# Fitting a minibinder to a rice proteinase inhibitor

How can a helical protein cover nonpolar side chains while satisfying the polar groups among them? That was the problem posed by cysteine proteinase inhibitor 1 from rice (Oryza sativa subsp. japonica), where a loop of valine, alanine and glycine lay near a tryptophan, a methionine and a charged lysine. All structures and binding outcomes here were computed, not measured.

Target sequence: EAHRAGGEGEEKMSSDGGPVLGGVEPVGNENDLHLVDLARFAVTEHNKKANSLLEFEKLVSVKQQVVAGTLYYFTIEVKEGDAKKLYEAKVWEKPWMDFKELQEFKPVDASANA

Starting binder, 87 residues: SSARDRYFIRRLRRLLAAAKNKKVRLVLQRLIRVMKAGVNAEENVKEIRDDLIKVVPKKNEEAKKVRKLIAEMLGHLARKRRAAAAQ

Binder helices 2 and 3 met the target from Val66 to Thr70 and around Trp96. Each round made substitutions in the template, the best binder so far.

## The helices facing target Trp96

In round 1, the predicted outcome of V27L/Q29R/E47D was a loss of binding. Binder Val27 had rested on target Trp96, Gln29 had no steady partner, and Glu47 had formed a salt bridge with target Lys94. The shorter aspartate may have reached that lysine poorly, but the variant could not be placed reliably.

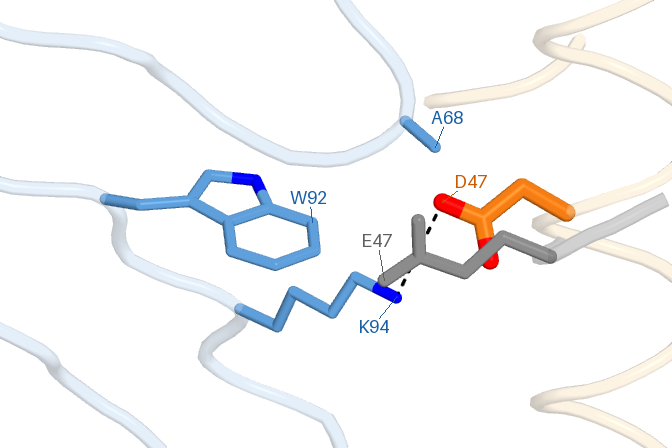
E47D near target Ala68, Trp92 and Lys94, with the old side chain gray, the new one orange and target residues blue. Each close-up shows one of several predicted models, with close polar atoms joined by dashes; the text follows the consensus of the predictions, so the two can differ.

In round 2, the modelled effect of L26N/R33T/N44W on binding was detrimental. Binder Leu26 had covered target Pro95 and Trp96, Arg33 had grazed target Val66, and Asn44 had hydrogen-bonded to the backbone of target Ala68. No dependable complex emerged to show which change mattered.

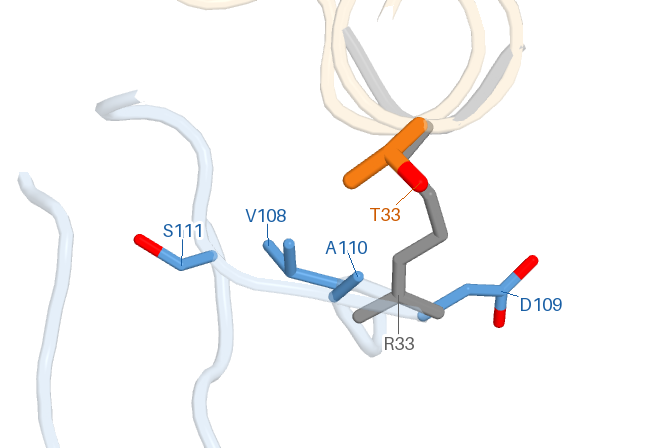
R33T near target Val108 to Ser111, with the old binder overlaid on the new pose.

With R30I/R33W/I48W/V55Y, round 3 likely ranked below the template, and its placement was uncertain. Binder Arg30 had hydrogen-bonded to target Gly69 and Thr70, which an isoleucine side chain cannot do. Large rings may also have crowded target Ala68 and Met97, previously met by binder Ile48 and Val55.

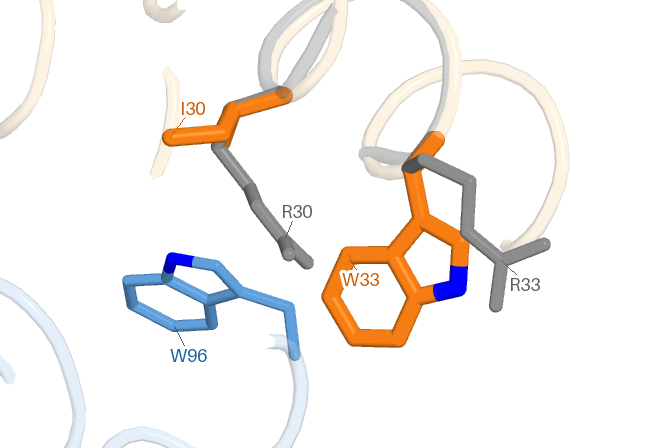
R30I/R33W near target Trp96, with the old binder overlaid.

In round 4, K23Y/V27F/R33L/V55F impaired predicted binding and left the complex poorly defined. Binder Lys23 had paired with target Asp98 and the backbone of target Trp96. Tyrosine removed its charge, while phenylalanines replaced compact valines beside target Trp96 and Met97. Extra nonpolar bulk was apparently not enough.

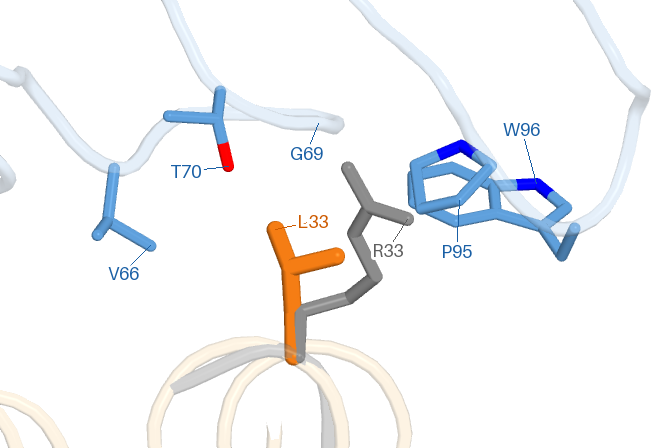
R33L near target Val66, Thr70 and Trp96, with the old binder overlaid.

The computed verdict on R33W alone, in round 5, was reduced binding. Although binder Arg33 had only brushed target Val66, the variant had no trustworthy placement. That faint contact did not explain the loss; perhaps this part of helix 2 needed flexibility or charge.

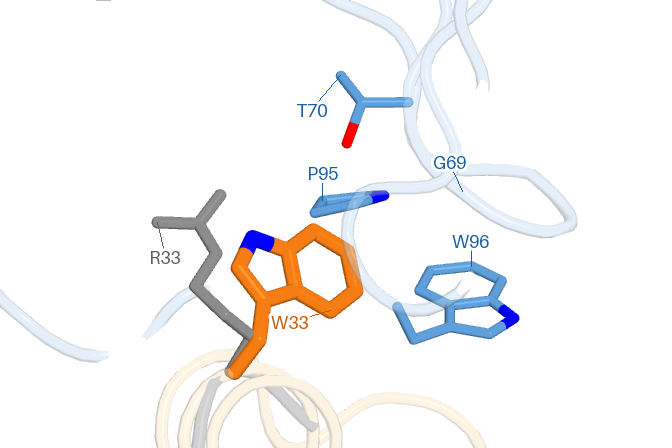
R33W near target Gly69, Thr70, Pro95 and Trp96, with the old binder overlaid.

In round 6, the expected outcome of A37M/D51F/K54F was weaker binding. Binder Ala37 had touched target Val66, and Lys54 had skimmed target Met97. Binder Asp51 had made a salt bridge to target Lys94 and a hydrogen bond to target Trp96. Phenylalanine could supply neither, a plausible cause, though the new geometry was unresolved.

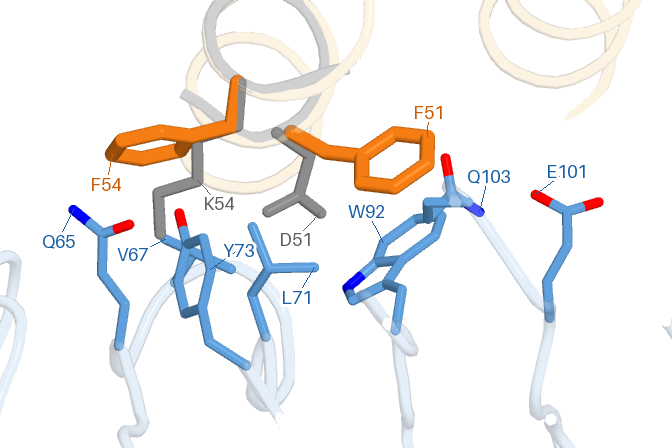
D51F/K54F near target Val67, Tyr73 and Trp92, with the old binder overlaid.

## Around the target's Val66 to Thr70 turn

In round 7, the predicted effect of N44Y was strongly favorable, and this variant replaced the starting design as template. On helix 3, Tyr44 kept asparagine's packing against target Val67 and Ala68 but gave up its backbone hydrogen bond. The binder shifted, and its Arg30 left target Ala68. The broad ring may have suited this nonpolar loop, or removing asparagine may have allowed better seating.

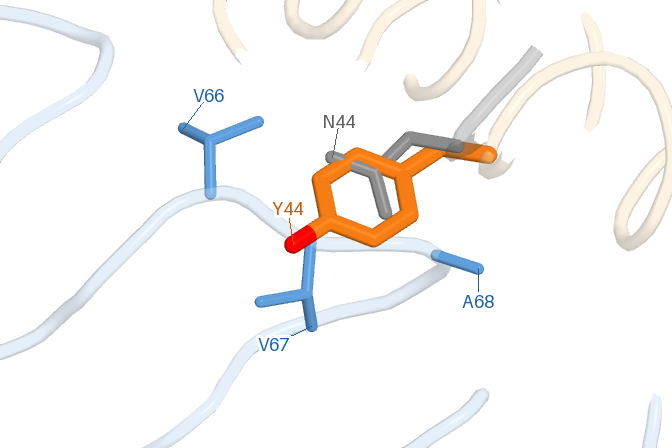
N44Y beside target Val66, Val67 and Ala68.

With L26M/R30Y/A37D/Y44P, round 8 likely ranked alongside the template, which was retained. Binder Met26 and Pro44 kept their predecessors' partners, while Asp37 scarcely reached target Val66. Tyr30 added packing against target Pro95 but lost the hydrogen bond to target Thr70, which binder Arg33 took up as the pose shifted. An aromatic residue at 44 thus seemed dispensable in this setting.

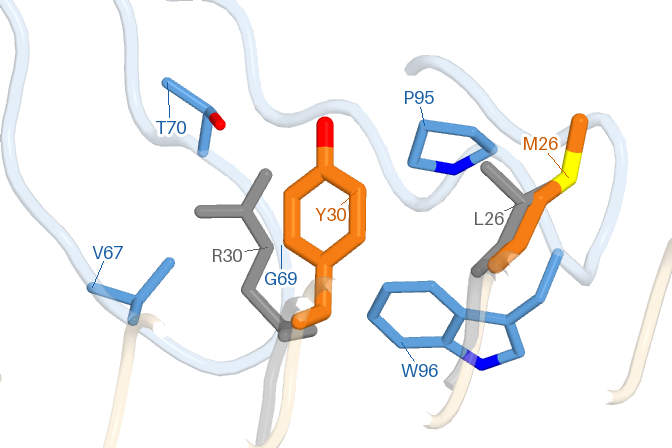
R30Y/L26M near target Gly69, Thr70, Pro95 and Trp96.

When introduced in round 9, F8Y had no real effect on predicted binding and was not kept. Neither ring, on helix 1, made steady contact with the target. New hydrogen bonds from binder Arg33 and Lys36 to the target backbone at Gly17 and Asp16 brought no evident benefit.

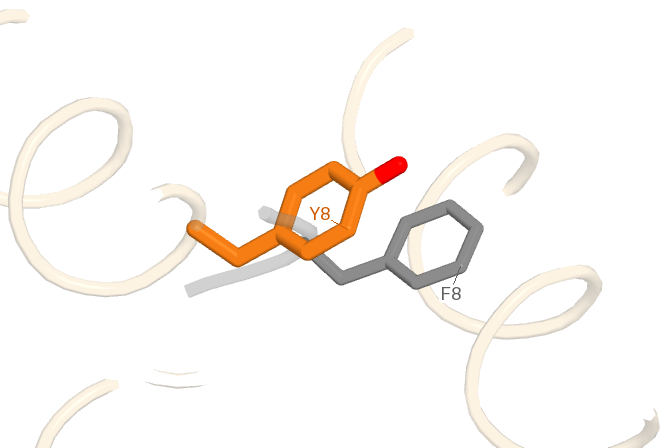
F8Y, with no target residue close enough to draw.

The modelled verdict on I9L/L26A/R33M/G75A, in round 10, was greatly reduced binding, without a credible docking. Binder positions 9 and 75 had lacked steady target contacts. Alanine shortened the side chain covering target Pro95 and Trp96, and methionine removed the charge beside target Val66, but their effects could not be separated.

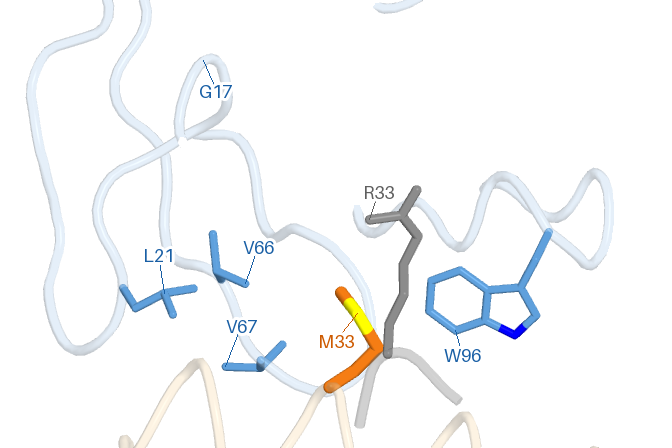
R33M near target Gly17, Leu21, Val66, Val67 and Trp96.

In round 11, the predicted outcome of L26A/R30N/Y44K was a gain in binding, and all three entered the template. Binder Asn30 hydrogen-bonded to the target backbone at Val67 and Gly69, Lys44 to the backbone of target Val66, and Arg33 to target Thr70. A loop with small side chains leaves its backbone accessible, which probably suited the short amide.

These bonds may have outweighed the losses in the shifted complex. Ala26 touched target Trp96 but not Pro95, binder Lys23 lost its polar contacts, and Ala37 left target Val66.

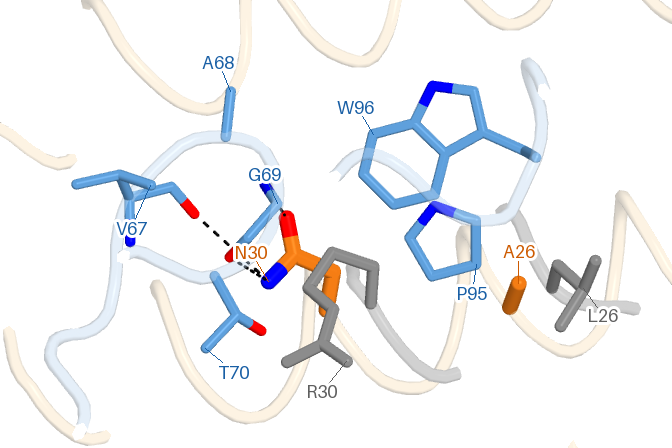
R30N/L26A near target Val67 to Thr70, Pro95 and Trp96.

In round 12, the computed effect of A26L/N30P/K44N/N60H was severely detrimental. Binder Leu26 and Pro30 both met target Trp96, Asn44 regained its bond to target Ala68, and His60, in a loop, had no steady partner. Position 30, however, lost its bonds to the target backbone. Proline cannot donate hydrogen bonds and tends to distort helices, making it a suspect, as was the return of Asn44.

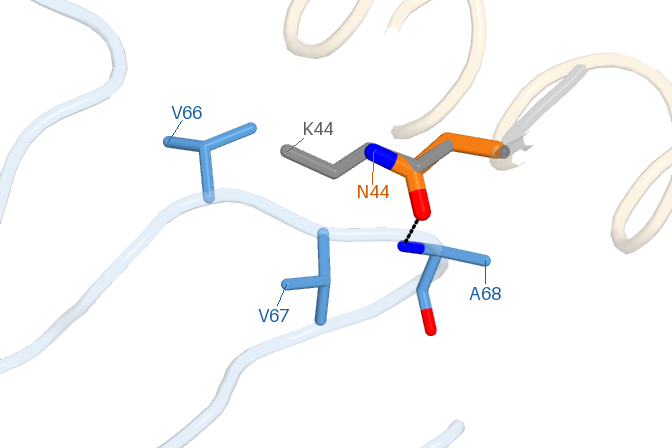
K44N beside target Val66 to Ala68, with the old binder overlaid.

## Across the site, from target Val66 to Met97

With R33W/V34A/D51Y, round 13 likely ranked far below the template, and no convincing complex was found. Binder Arg33 and Val34 had both leaned on target Val66. The substitutions trimmed that valine and removed the side chains bonding to target Thr70, Lys94 and Trp96, probably weakening both halves of the interface.

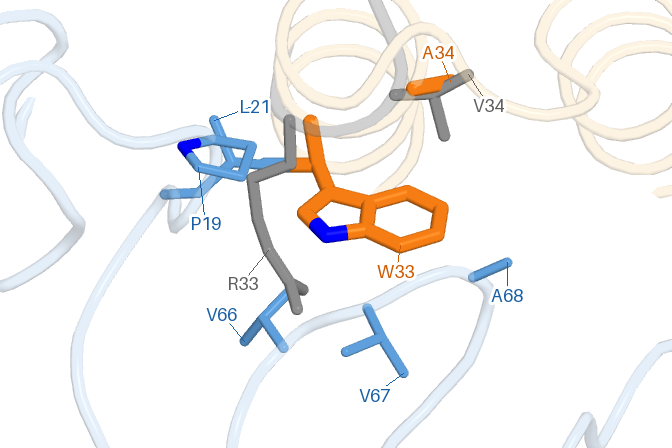
R33W/V34A near target Pro19, Leu21 and Val66 to Ala68, with the old binder overlaid.

When introduced in round 14, A26L/K44Y/E61R/V66A slightly improved predicted binding, and the set was carried forward. Leu26 reached target Pro95 again, while Tyr44 traded lysine's hydrogen bond for packing against target Ala68. The binder shifted, bringing its Ala37 against target Val66 and its Glu47 against target Lys94. Binder positions 61 and 66, on helix 4, made no steady target contact, so fuller packing seemed the likelier explanation.

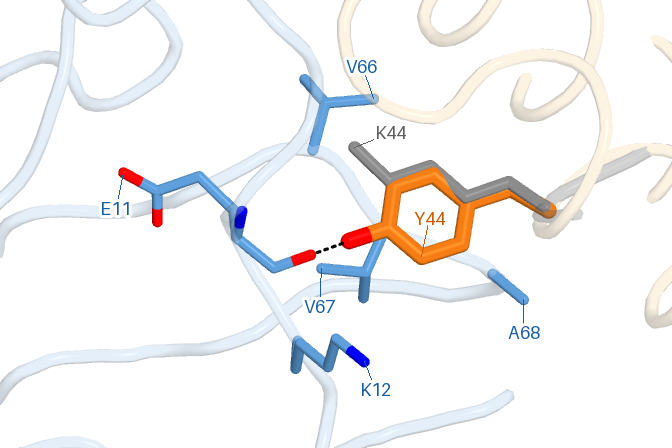
K44Y near target Glu11, Lys12 and Val66 to Ala68, with the old binder overlaid.

The predicted verdict on L26F/Y44F/D51I, in round 15, was sharply reduced binding, with an unreliable pose. Phe26 added bulk where leucine had fitted target Pro95 and Trp96, and Phe44 lacked tyrosine's hydroxyl. Ile51 could not replace aspartate's polar bonds to target Lys94 and Trp96, again suggesting that they mattered.

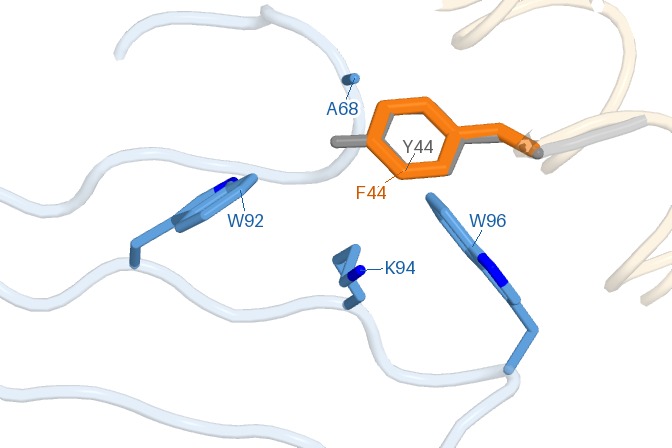
Y44F near target Ala68, Trp92, Lys94 and Trp96, with the old binder overlaid.

In round 16, the modelled outcome of A37D/V39N/K54I/V55M was a slight loss of binding. Binder Asp37 still met target Val66, loop position 39 lost a glancing contact with target Glu10, and Ile54, like lysine, hardly reached target Met97. Met55 lay against target Trp96 instead of Met97. Binder Lys23 regained its salt bridge and Lys20 touched target His3, but Glu47 lost its packing with target Lys94. Reduced cover of target Lys94 and Met97 may have tipped the balance.

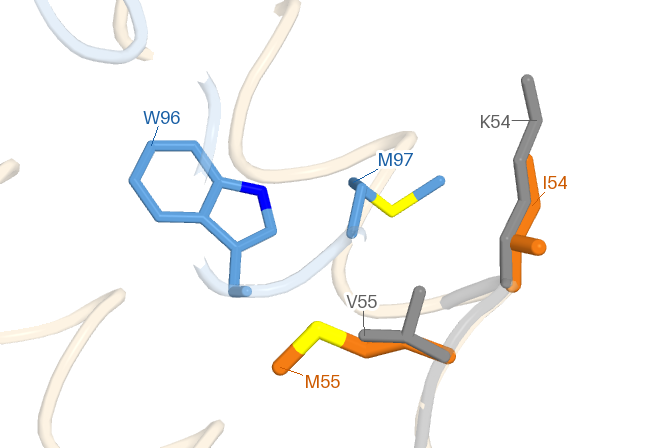
V55M/K54I near target Trp96 and Met97, with the old binder overlaid.

## The whole interface

The best design came from round 14 and was predicted to bind far better than the start. Its net substitutions were R30N/N44Y/E61R/V66A, and its interface was modelled with confidence.

Final sequence: SSARDRYFIRRLRRLLAAAKNKKVRLVLQNLIRVMKAGVNAEEYVKEIRDDLIKVVPKKNREAKKARKLIAEMLGHLARKRRAAAAQ

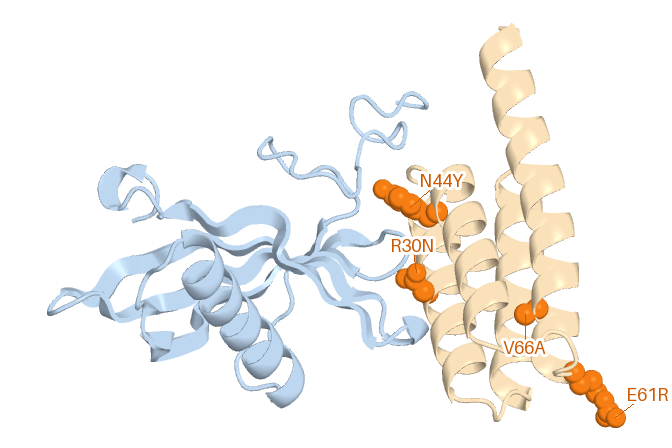
The final complex, with the target pale blue, the binder pale orange and side chains differing from the start as orange spheres.

At the target's turn, the predictions favored a short hydrogen-bonding amide at binder position 30, arginine at 33 to reach target Thr70, and tyrosine at 44 against target Val67 and Ala68. Only the tyrosine's benefit was isolated, and lysine or proline was tolerated there in combination. They also favored aliphatic packing: binder Leu26, Val27 and Ile48 around target Trp96, binder Val34 and Ala37 on target Val66, and binder Val55 on target Met97. The binder's acidic Glu47 and Asp51 answered the charge of target Lys94.

The predictions disfavored tryptophan at 33, and combinations that put proline at 30 or loaded the interface with several new aromatic rings. Every variant replacing binder Arg33 or Asp51 fared worse, although Asp51 was never changed alone.